# Mutating a nanobody against an XRE family transcriptional regulator

How do you grip a site where a helix runs out into a loop? Exposed backbone there needs hydrogen-bond partners, while leucines that favor burial sit beside glutamines and charged side chains that are comfortable in water. That was the problem facing a nanobody (VHH) against an XRE family transcriptional regulator from the Bacillus cereus group.

Target sequence: MAKLNTQRAKQIRLQLGYSQEEVAKHLECTKGSYCQMELGYRQPSLEKLGRLSKLYKVSTDELLEIS

Starting nanobody: EVQLLESGGGLVQAGDSLRLSCAASGRTFSMMAMGWFRQAPGKEREFVAAITAVKGRTYYADSVKGRFTISRDNAKNTVYLQMNSLKPEDTAIYYCAALLYVEPIPGGYDIEVGYWGQGTQVTVSS

This is the structural model for those sequences.
Amino acid sequence: MAKLNTQRAKQIRLQLGYSQEEVAKHLECTKGSYCQMELGYRQPSLEKLGRLSKLYKVSTDELLEIS
Amino acid sequence: EVQLLESGGGLVQAGDSLRLSCAASGRTFSMMAMGWFRQAPGKEREFVAAITAVKGRTYYADSVKGRFTISRDNAKNTVYLQMNSLKPEDTAIYYCAALLYVEPIPGGYDIEVGYWGQGTQVTVSS
């Protein structure tokens, strides 16, 4: 089952210089909701995953971990 | 893989300015945080400055704050370190680095380096 690769998502955000609040705005969700995604307590919807892929300029494959 | 090539080092007098350049090769350079480290004789390598890829946030060691400026030009795949008001204690080998991450933490920064340059010598005489 695929899920957000939380280590990779955090690394990319920090490499690019985004705050969690800035990412949440692009995903059209609260800062708390994105924080939970990055911690692994919540999975993004397909729409939010697509937005994250566009924001980070990486493929969804790079953002996902397949178990 | 990323290859990093530093240039611009040399011998200068205290109070002078010097600009270091680091040319990067690799198609993902524009998406990587970049930094500068230095190693003085007999000391451990220490963090100097970092810059994030898109937002361009900058981070500095306290010892260089206000004197050094890190910048990047993604069109040229180049990161710069402008060093003003140089002091003899700035004498070191300066290393360019491509970072896996950089994050401010209490008392400093949490940094993981992915790739190092070969280094360029900066010598500041009194």
């Amino acid at each position: 089952m695929a899920k957000l690769n939380t280590q990779r998502a955090k690394q990319i955000r920090l490499q690019l210089g985004y705050s969690q609040e800035e990412v949440a705005k692009h995903l059209e969700c609260t800062k708390g909701s994105y924080c939970q995604m990055e911690l692994g307590y919540r999975q993004p919807s397909l729409e939010k995953l697509g937005r994250l892929s566009k924001l980070y300029k990486v493929s969804t494959d790079e953002l996902l971990e397949i178990s | 893989e990323v290859q990093l090539l530093e240039s611009g080092g040399g011998l200068v007098q205290a109070g002078d300015s010097l600009r270091l350049s680091c040319a990067a090769s690799g198609r993902t350079f524009s998406m990587m945080a970049m930094g500068w480290f230095r190693q003085a004789p007999g000391k451990e390598r220490e963090f100097v400055a970092a810059i994030t890829a898109v937002k361009g946030r900058t981070y500095y060691a306290d010892s260089v704050k206000g004197r050094f400026t890190i910048s990047r030009d993604n069109a040229k795949n180049t990161v710069y370190l402008q060093m003003n008001s140089l002091k003899p204690e700035d004498t070191a080998i300066y290393y360019c680095a491509a970072l896996l991450y950089v994050e401010p933490i209490p008392g400093g920064y949490d940094i993981e380096v992915g790739y190092w340059g070969q280094g360029t010598q900066v010598t500041v005489s009194s």

Nothing here was measured: the structures and binding outcomes are all predictions. Numbering runs sequentially along each chain, not by an antibody scheme. Each mutant was made from, and compared with, the best design so far, which I call the template.

## E103S

Predicted binding under E103S was impaired. In CDR3, E103 had formed a salt bridge with target K10 and rested against target L14. Serine has neither the charge nor the reach for that, which may be why the mutant could not be placed reliably. The starting design remained the template.

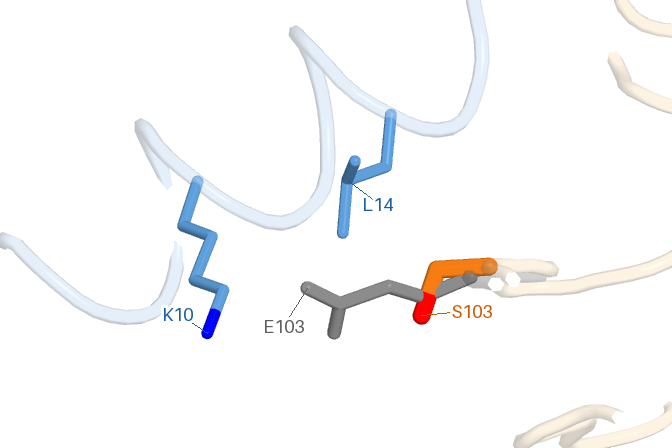
E103S near target K10 and L14, with the old side chain gray, the new one orange and target residues blue. Throughout, dashed lines are the polar contacts of just the one model drawn; only those that persist from model to model count as bonds in the text.

## A33S/L99D

With A33S/L99D in place, modelled binding was weaker than the template's. A33 in CDR1 had grazed target Q15, and the backbone of L99 in CDR3 had hydrogen-bonded to it. The mutant's binding geometry was uncertain, and neither mutation can be blamed individually. Both were dropped.

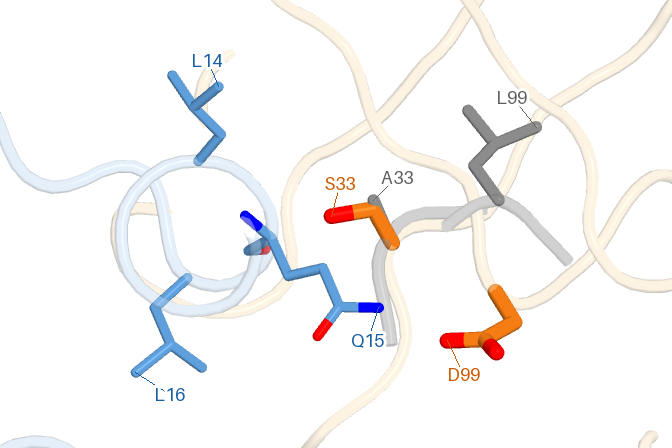
A33S/L99D overlaid on the template's pose, with target L14, Q15 and L16.

## M31R/Y101L

In this model, M31R/Y101L appeared to make the nanobody a better binder. M31 in CDR1 had lain against target L16 and K57, whereas arginine formed a salt bridge with target E62. In CDR3, Y101 had skimmed target Q11 and L14, and leucine skimmed only the latter. The binder's L100 also gained a backbone hydrogen bond to target Q11. The credit cannot be divided, and both mutations entered the template.

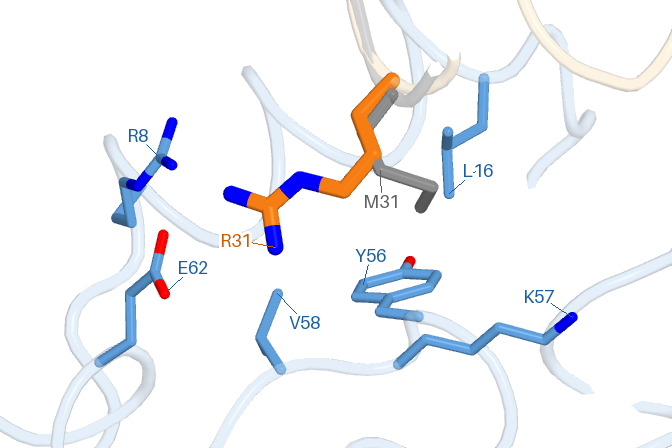
M31R with target L16, Y56, K57 and E62 among the surrounding residues.

## V54W

Computed binding improved under V54W. This CDR2 position kept its backbone-to-backbone hydrogen bond and packing with target L16, but the indole also reached target Y18, Y56 and K57. The binder's R31 gained a hydrogen bond to the backbone of target Y56. The broad ring probably covered a surface that valine was too small to span, and it was carried forward.

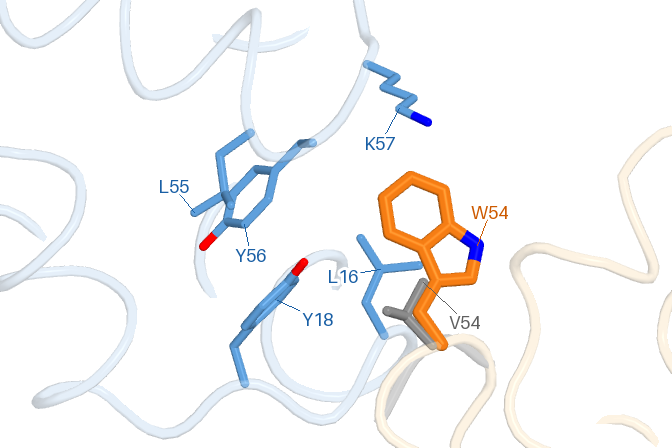
V54W among target L16, Y18, L55, Y56 and K57.

## L99M

With L99M, predicted binding was about the same as the template's. Both residues hydrogen-bonded to target Q15 through their backbone, so exchanging similar hydrophobic side chains plausibly changed little at the interface. Leucine stayed.

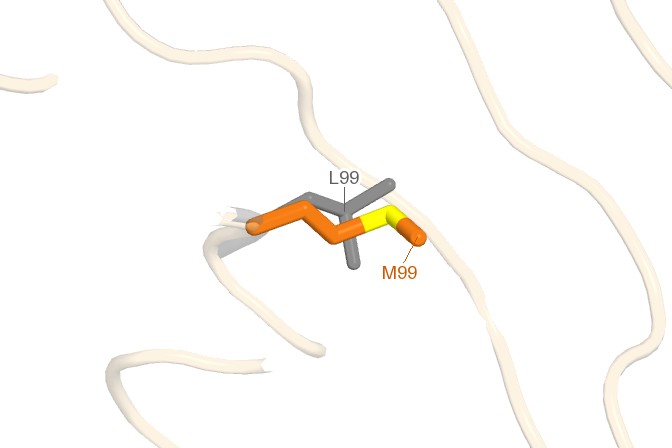
L99M, with no target residue near enough to be drawn.

## L100Y

L100Y left the nanobody far worse at binding in the model. L100 in CDR3 had made a backbone hydrogen bond to target Q11, and no dependable complex emerged with tyrosine. The rigid ring may have been hard to accommodate there. It was not kept.

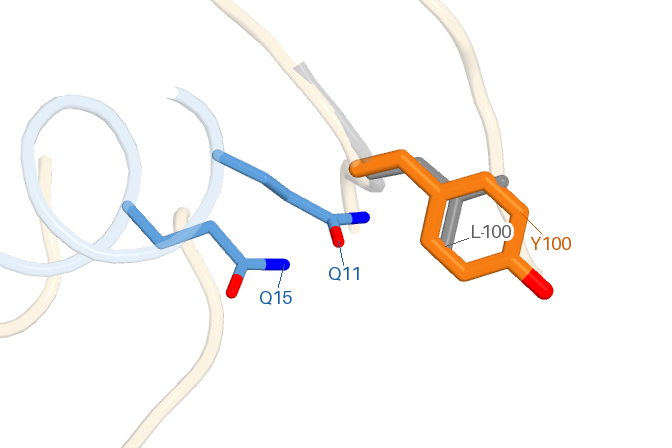
L100Y superimposed on the template's pose, beside target Q11 and Q15.

## L100N

Under L100N, predicted binding improved. Leucine had bonded to target Q11 through its backbone, and asparagine also made a hydrogen bond to that residue. A compact amide may suit this glutamine-lined spot better than leucine or bulky tyrosine. N100 joined the template.

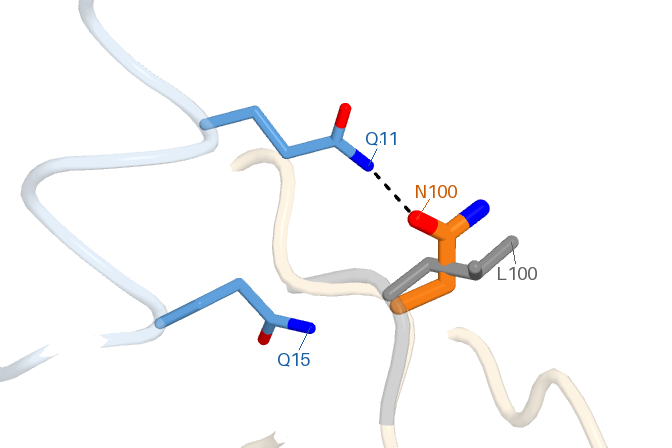
L100N beside target Q11 and Q15.

## T52S

With T52S in place, computed binding was weaker. T52 in CDR2 had sat against target G17, while serine made only glancing contact along target L14 to G17. Glycine lets a partner approach the backbone closely, and threonine's extra methyl probably helped fill that space. Threonine was retained.

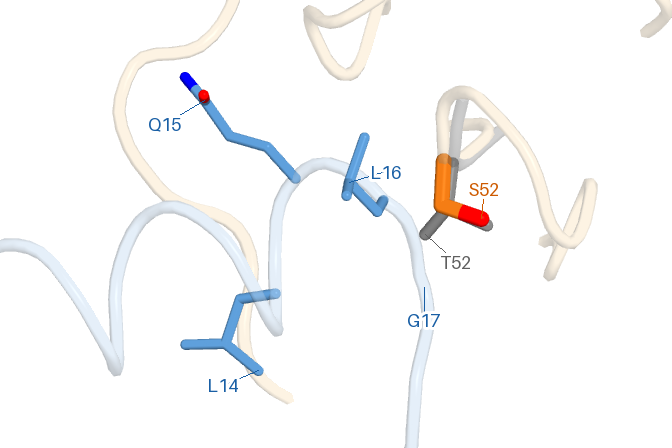
T52S alongside target L14, Q15, L16 and G17.

## L101H

In the model, L101H made the nanobody a much poorer binder. By this stage, L101 was nestled against target L14 and Q15, with a backbone hydrogen bond to the latter. Histidine yielded no trustworthy pose, suggesting that a flat, polar ring was a poor substitute for aliphatic packing. The template was unchanged.

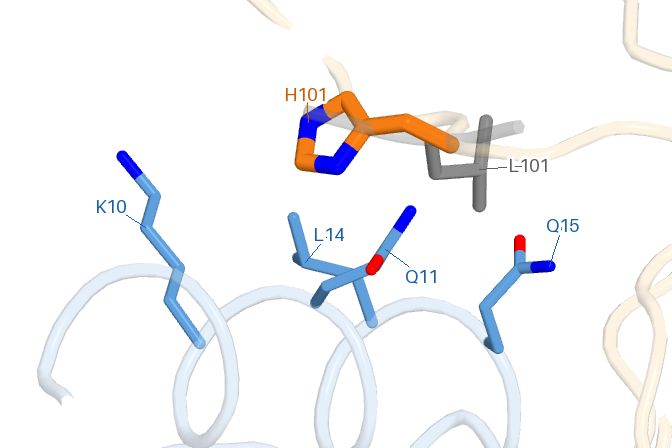
L101H laid onto the template's pose, with target K10, Q11, L14 and Q15.

## W54V

Predicted binding was impaired by the reversion W54V. Valine kept the backbone bond to target L16 and touched target L16 and Y18, but lost target Y56 and K57. The bond from binder R31 to the target Y56 backbone disappeared too. This supported the idea that tryptophan's reach mattered, and W54 stayed.

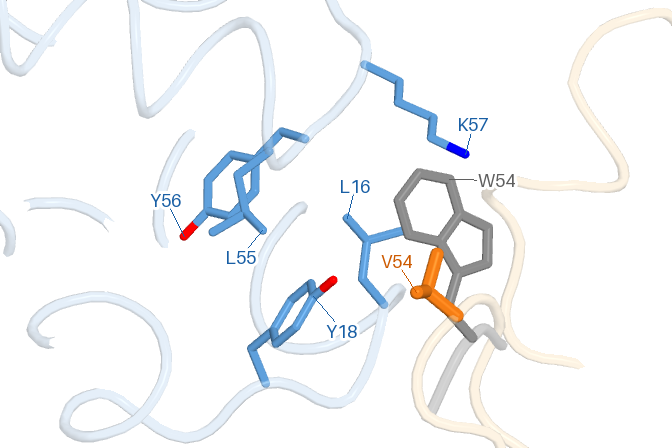
W54V among target L16, Y18, L55, Y56 and K57.

## W54Y/L99I

With W54Y/L99I, modelled binding was far weaker than the template's. W54 had spanned target L16, Y18, Y56 and K57, and the L99 backbone had bonded to target Q15, but the mutant's contacts could not be assigned with confidence. A smaller, more polar ring or a branch next to the backbone could have been responsible. Neither was tested alone, and neither was kept.

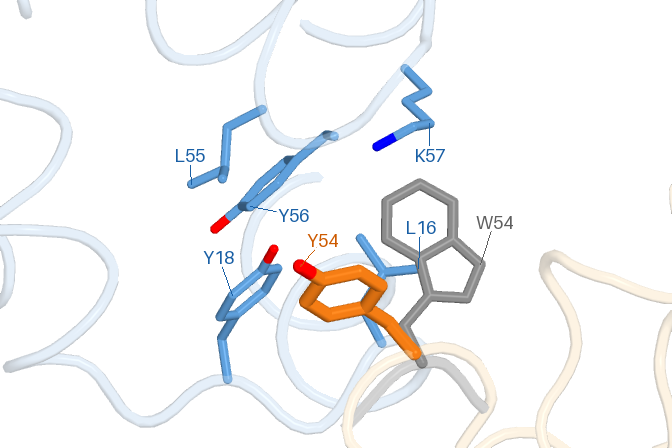
W54Y with target L16, Y18, L55, Y56 and K57.

## M32D

M32D appeared to leave the nanobody better at binding in this model. Methionine and aspartate at this CDR1 position both only brushed target Q15, so the contacts do not explain the gain. D32 was carried forward.

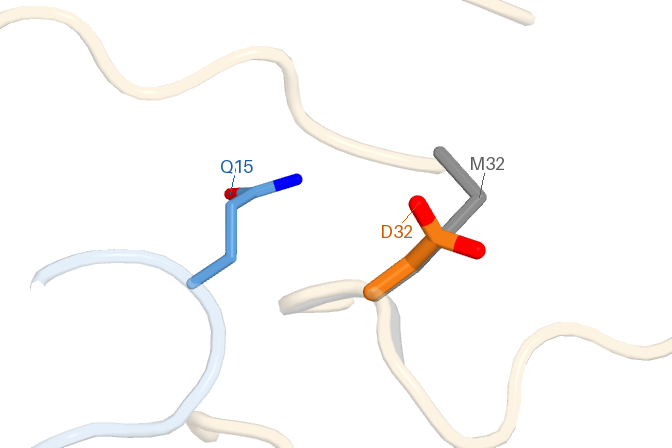
M32D near target Q15.

## L101D

Computed binding was severely impaired under L101D. Leucine had packed against target L14 and Q15, whereas the aspartate mutant had no well-defined placement. Pressing a carboxylate against a leucine would cost hydration without supplying a countercharge, a likely reason for the drop. L101 remained.

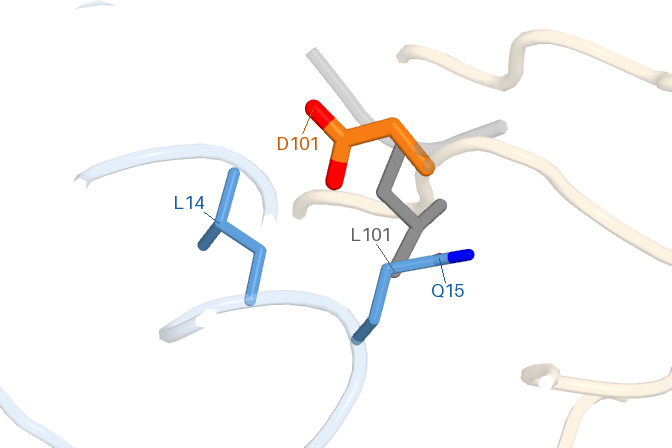
L101D overlaid on the template's pose, with target L14 and Q15.

## K55H

With K55H in place, predicted binding was weaker. Histidine preserved this CDR2 residue's backbone bond to target L16 and its packing against target G17 and Y18. However, the salt bridge to target E22 gave way to packing and a hydrogen bond. Histidine is mostly neutral at physiological pH, so the lost charge probably mattered. Lysine stayed.

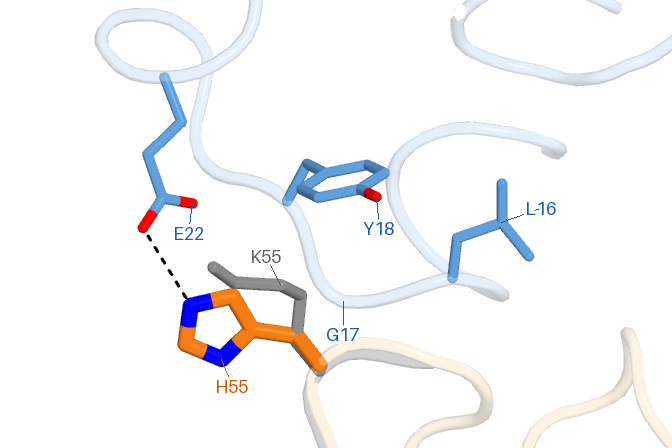
K55H with target L16, G17, Y18 and E22.

## R31Y

In the model, R31Y left the nanobody worse at binding. In this template, R31 hydrogen-bonded to the backbone of target Y56, and its earlier salt bridge was no longer seen. Tyrosine instead leaned on target L16 and bonded to the backbone of target K57. Those contacts apparently did not make up for losing arginine, which was retained.

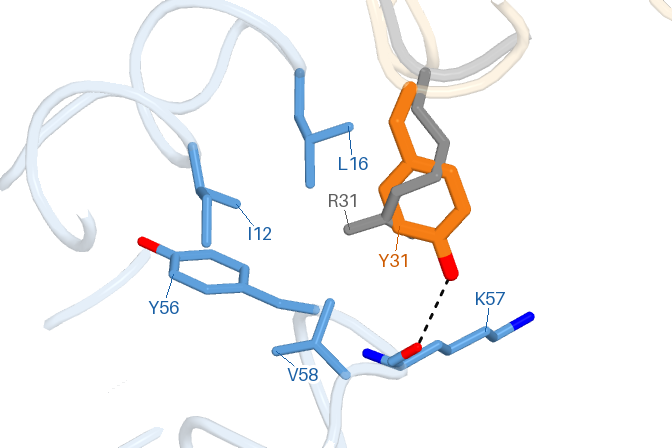
R31Y among target I12, L16, Y56, K57 and V58.

## A33G/T52L

Predicted binding fell sharply under A33G/T52L. A33 had by now settled against target Q15, and T52 lay against target G17. No reliable arrangement was found for the mutant. Glycine removes a methyl and loosens the backbone, while leucine may crowd a close approach, but their effects cannot be separated. Both were discarded.

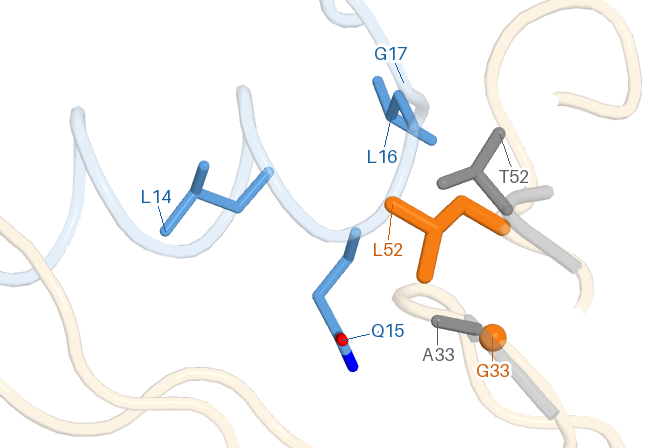
A33G/T52L superimposed on the template's pose, with target L14, Q15, L16 and G17.

## V102Q

With V102Q, modelled binding was about level with the template's. V102 in CDR3 had lightly touched target K10 and L14, and glutamine added equally faint contact with target Q7 and Q11. The hydrogen bond from binder N100 to target Q11, absent from the current template, reappeared without a clear benefit. The position seemed peripheral, and valine stayed.

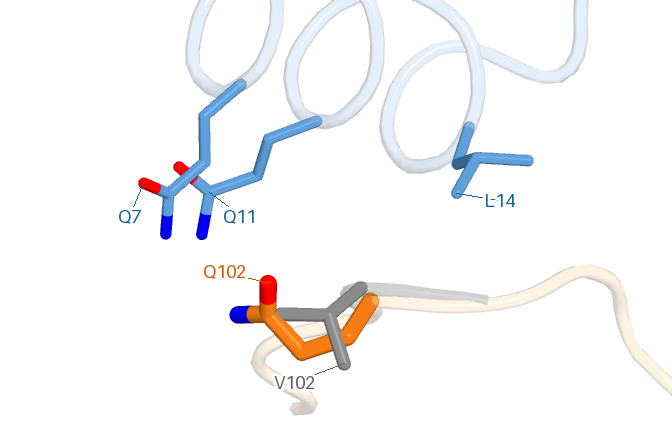
V102Q near target Q7, Q11 and L14.

## R57S

R57S made the nanobody far worse at binding in this model. R57 in CDR2 had hydrogen-bonded to the backbone of target G17 and formed a salt bridge with target E22. Serine merely grazed that glycine. Binder A33 and L101 also lost their packing against target Q15, suggesting that arginine helped seat the other loops. It was retained.

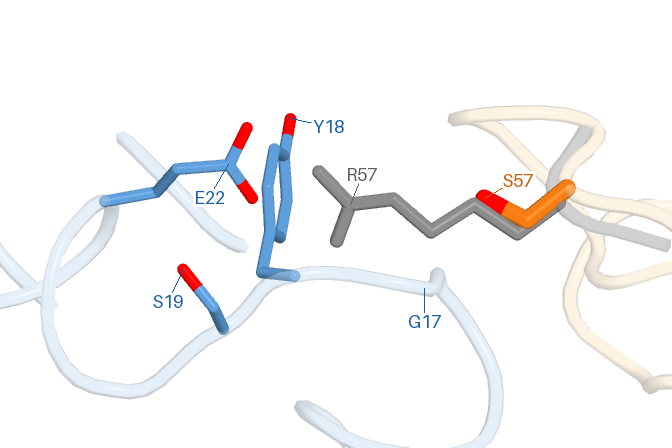
R57S with target G17, Y18, S19 and E22.

## L101V

Computed binding was impaired under L101V. Leucine's packing against target L14 and Q15, and its backbone bond to the latter, dwindled to a light touch on target L14. Binder P104 also lost its packing on that target leucine, although E103 gained some. Valine was probably too short despite being hydrophobic, so leucine stayed.

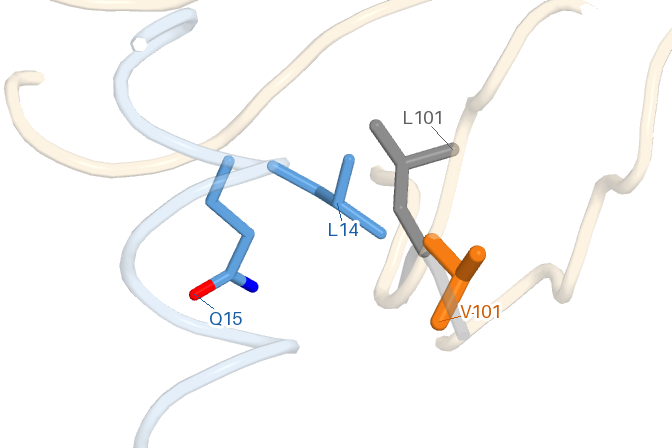
L101V beside target L14 and Q15.

## The final design: M31R/M32D/V54W/L100N/Y101L

The best design overall was the template reached with M32D. It was predicted to bind far better than the starting nanobody, and its interface was modelled with confidence.

Final sequence: EVQLLESGGGLVQAGDSLRLSCAASGRTFSRDAMGWFRQAPGKEREFVAAITAWKGRTYYADSVKGRFTISRDNAKNTVYLQMNSLKPEDTAIYYCAALNLVEPIPGGYDIEVGYWGQGTQVTVSS

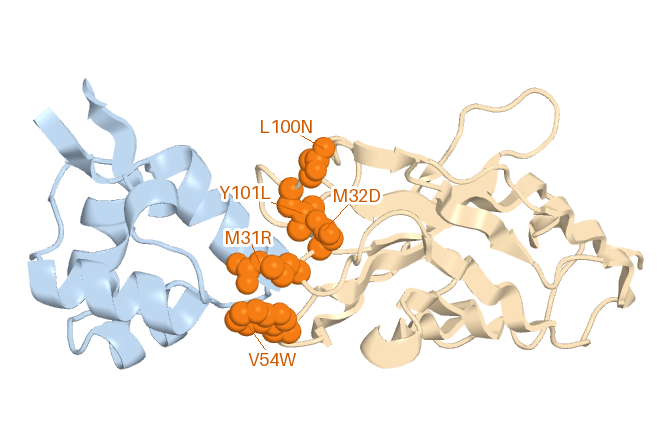
The whole final complex, with the target pale blue, the binder pale orange and side chains that differ from the start as orange spheres.

## What this target wants from a binder

The predictions favored a CDR2 that followed the target backbone, with binder A53, W54 and K55 making main-chain hydrogen bonds to target Q15 and L16. Around that core, they favored threonine at 52 against target G17, tryptophan at 54 across target L16, Y18, Y56 and K57, and long cationic side chains at 55 and 57 facing target E22.

In CDR3, the preferred residues were leucine at 101 against target L14 and Q15, and glutamate at 103 opposite target K10, supported by the L99 backbone and by P104 packing. In CDR1, R31 reached the backbone of target Y56 and A33 met target Q15. Binder D32 and N100 were also favored, although neither made a substantial contact in the final model.

The single mutations most worth avoiding, on these predictions, were histidine or aspartate at 101, tyrosine at 100 and serine at 57. Trimming the side chain at 52, 54, 101 or 103, or replacing the cation at 31 or 55, also cost predicted binding.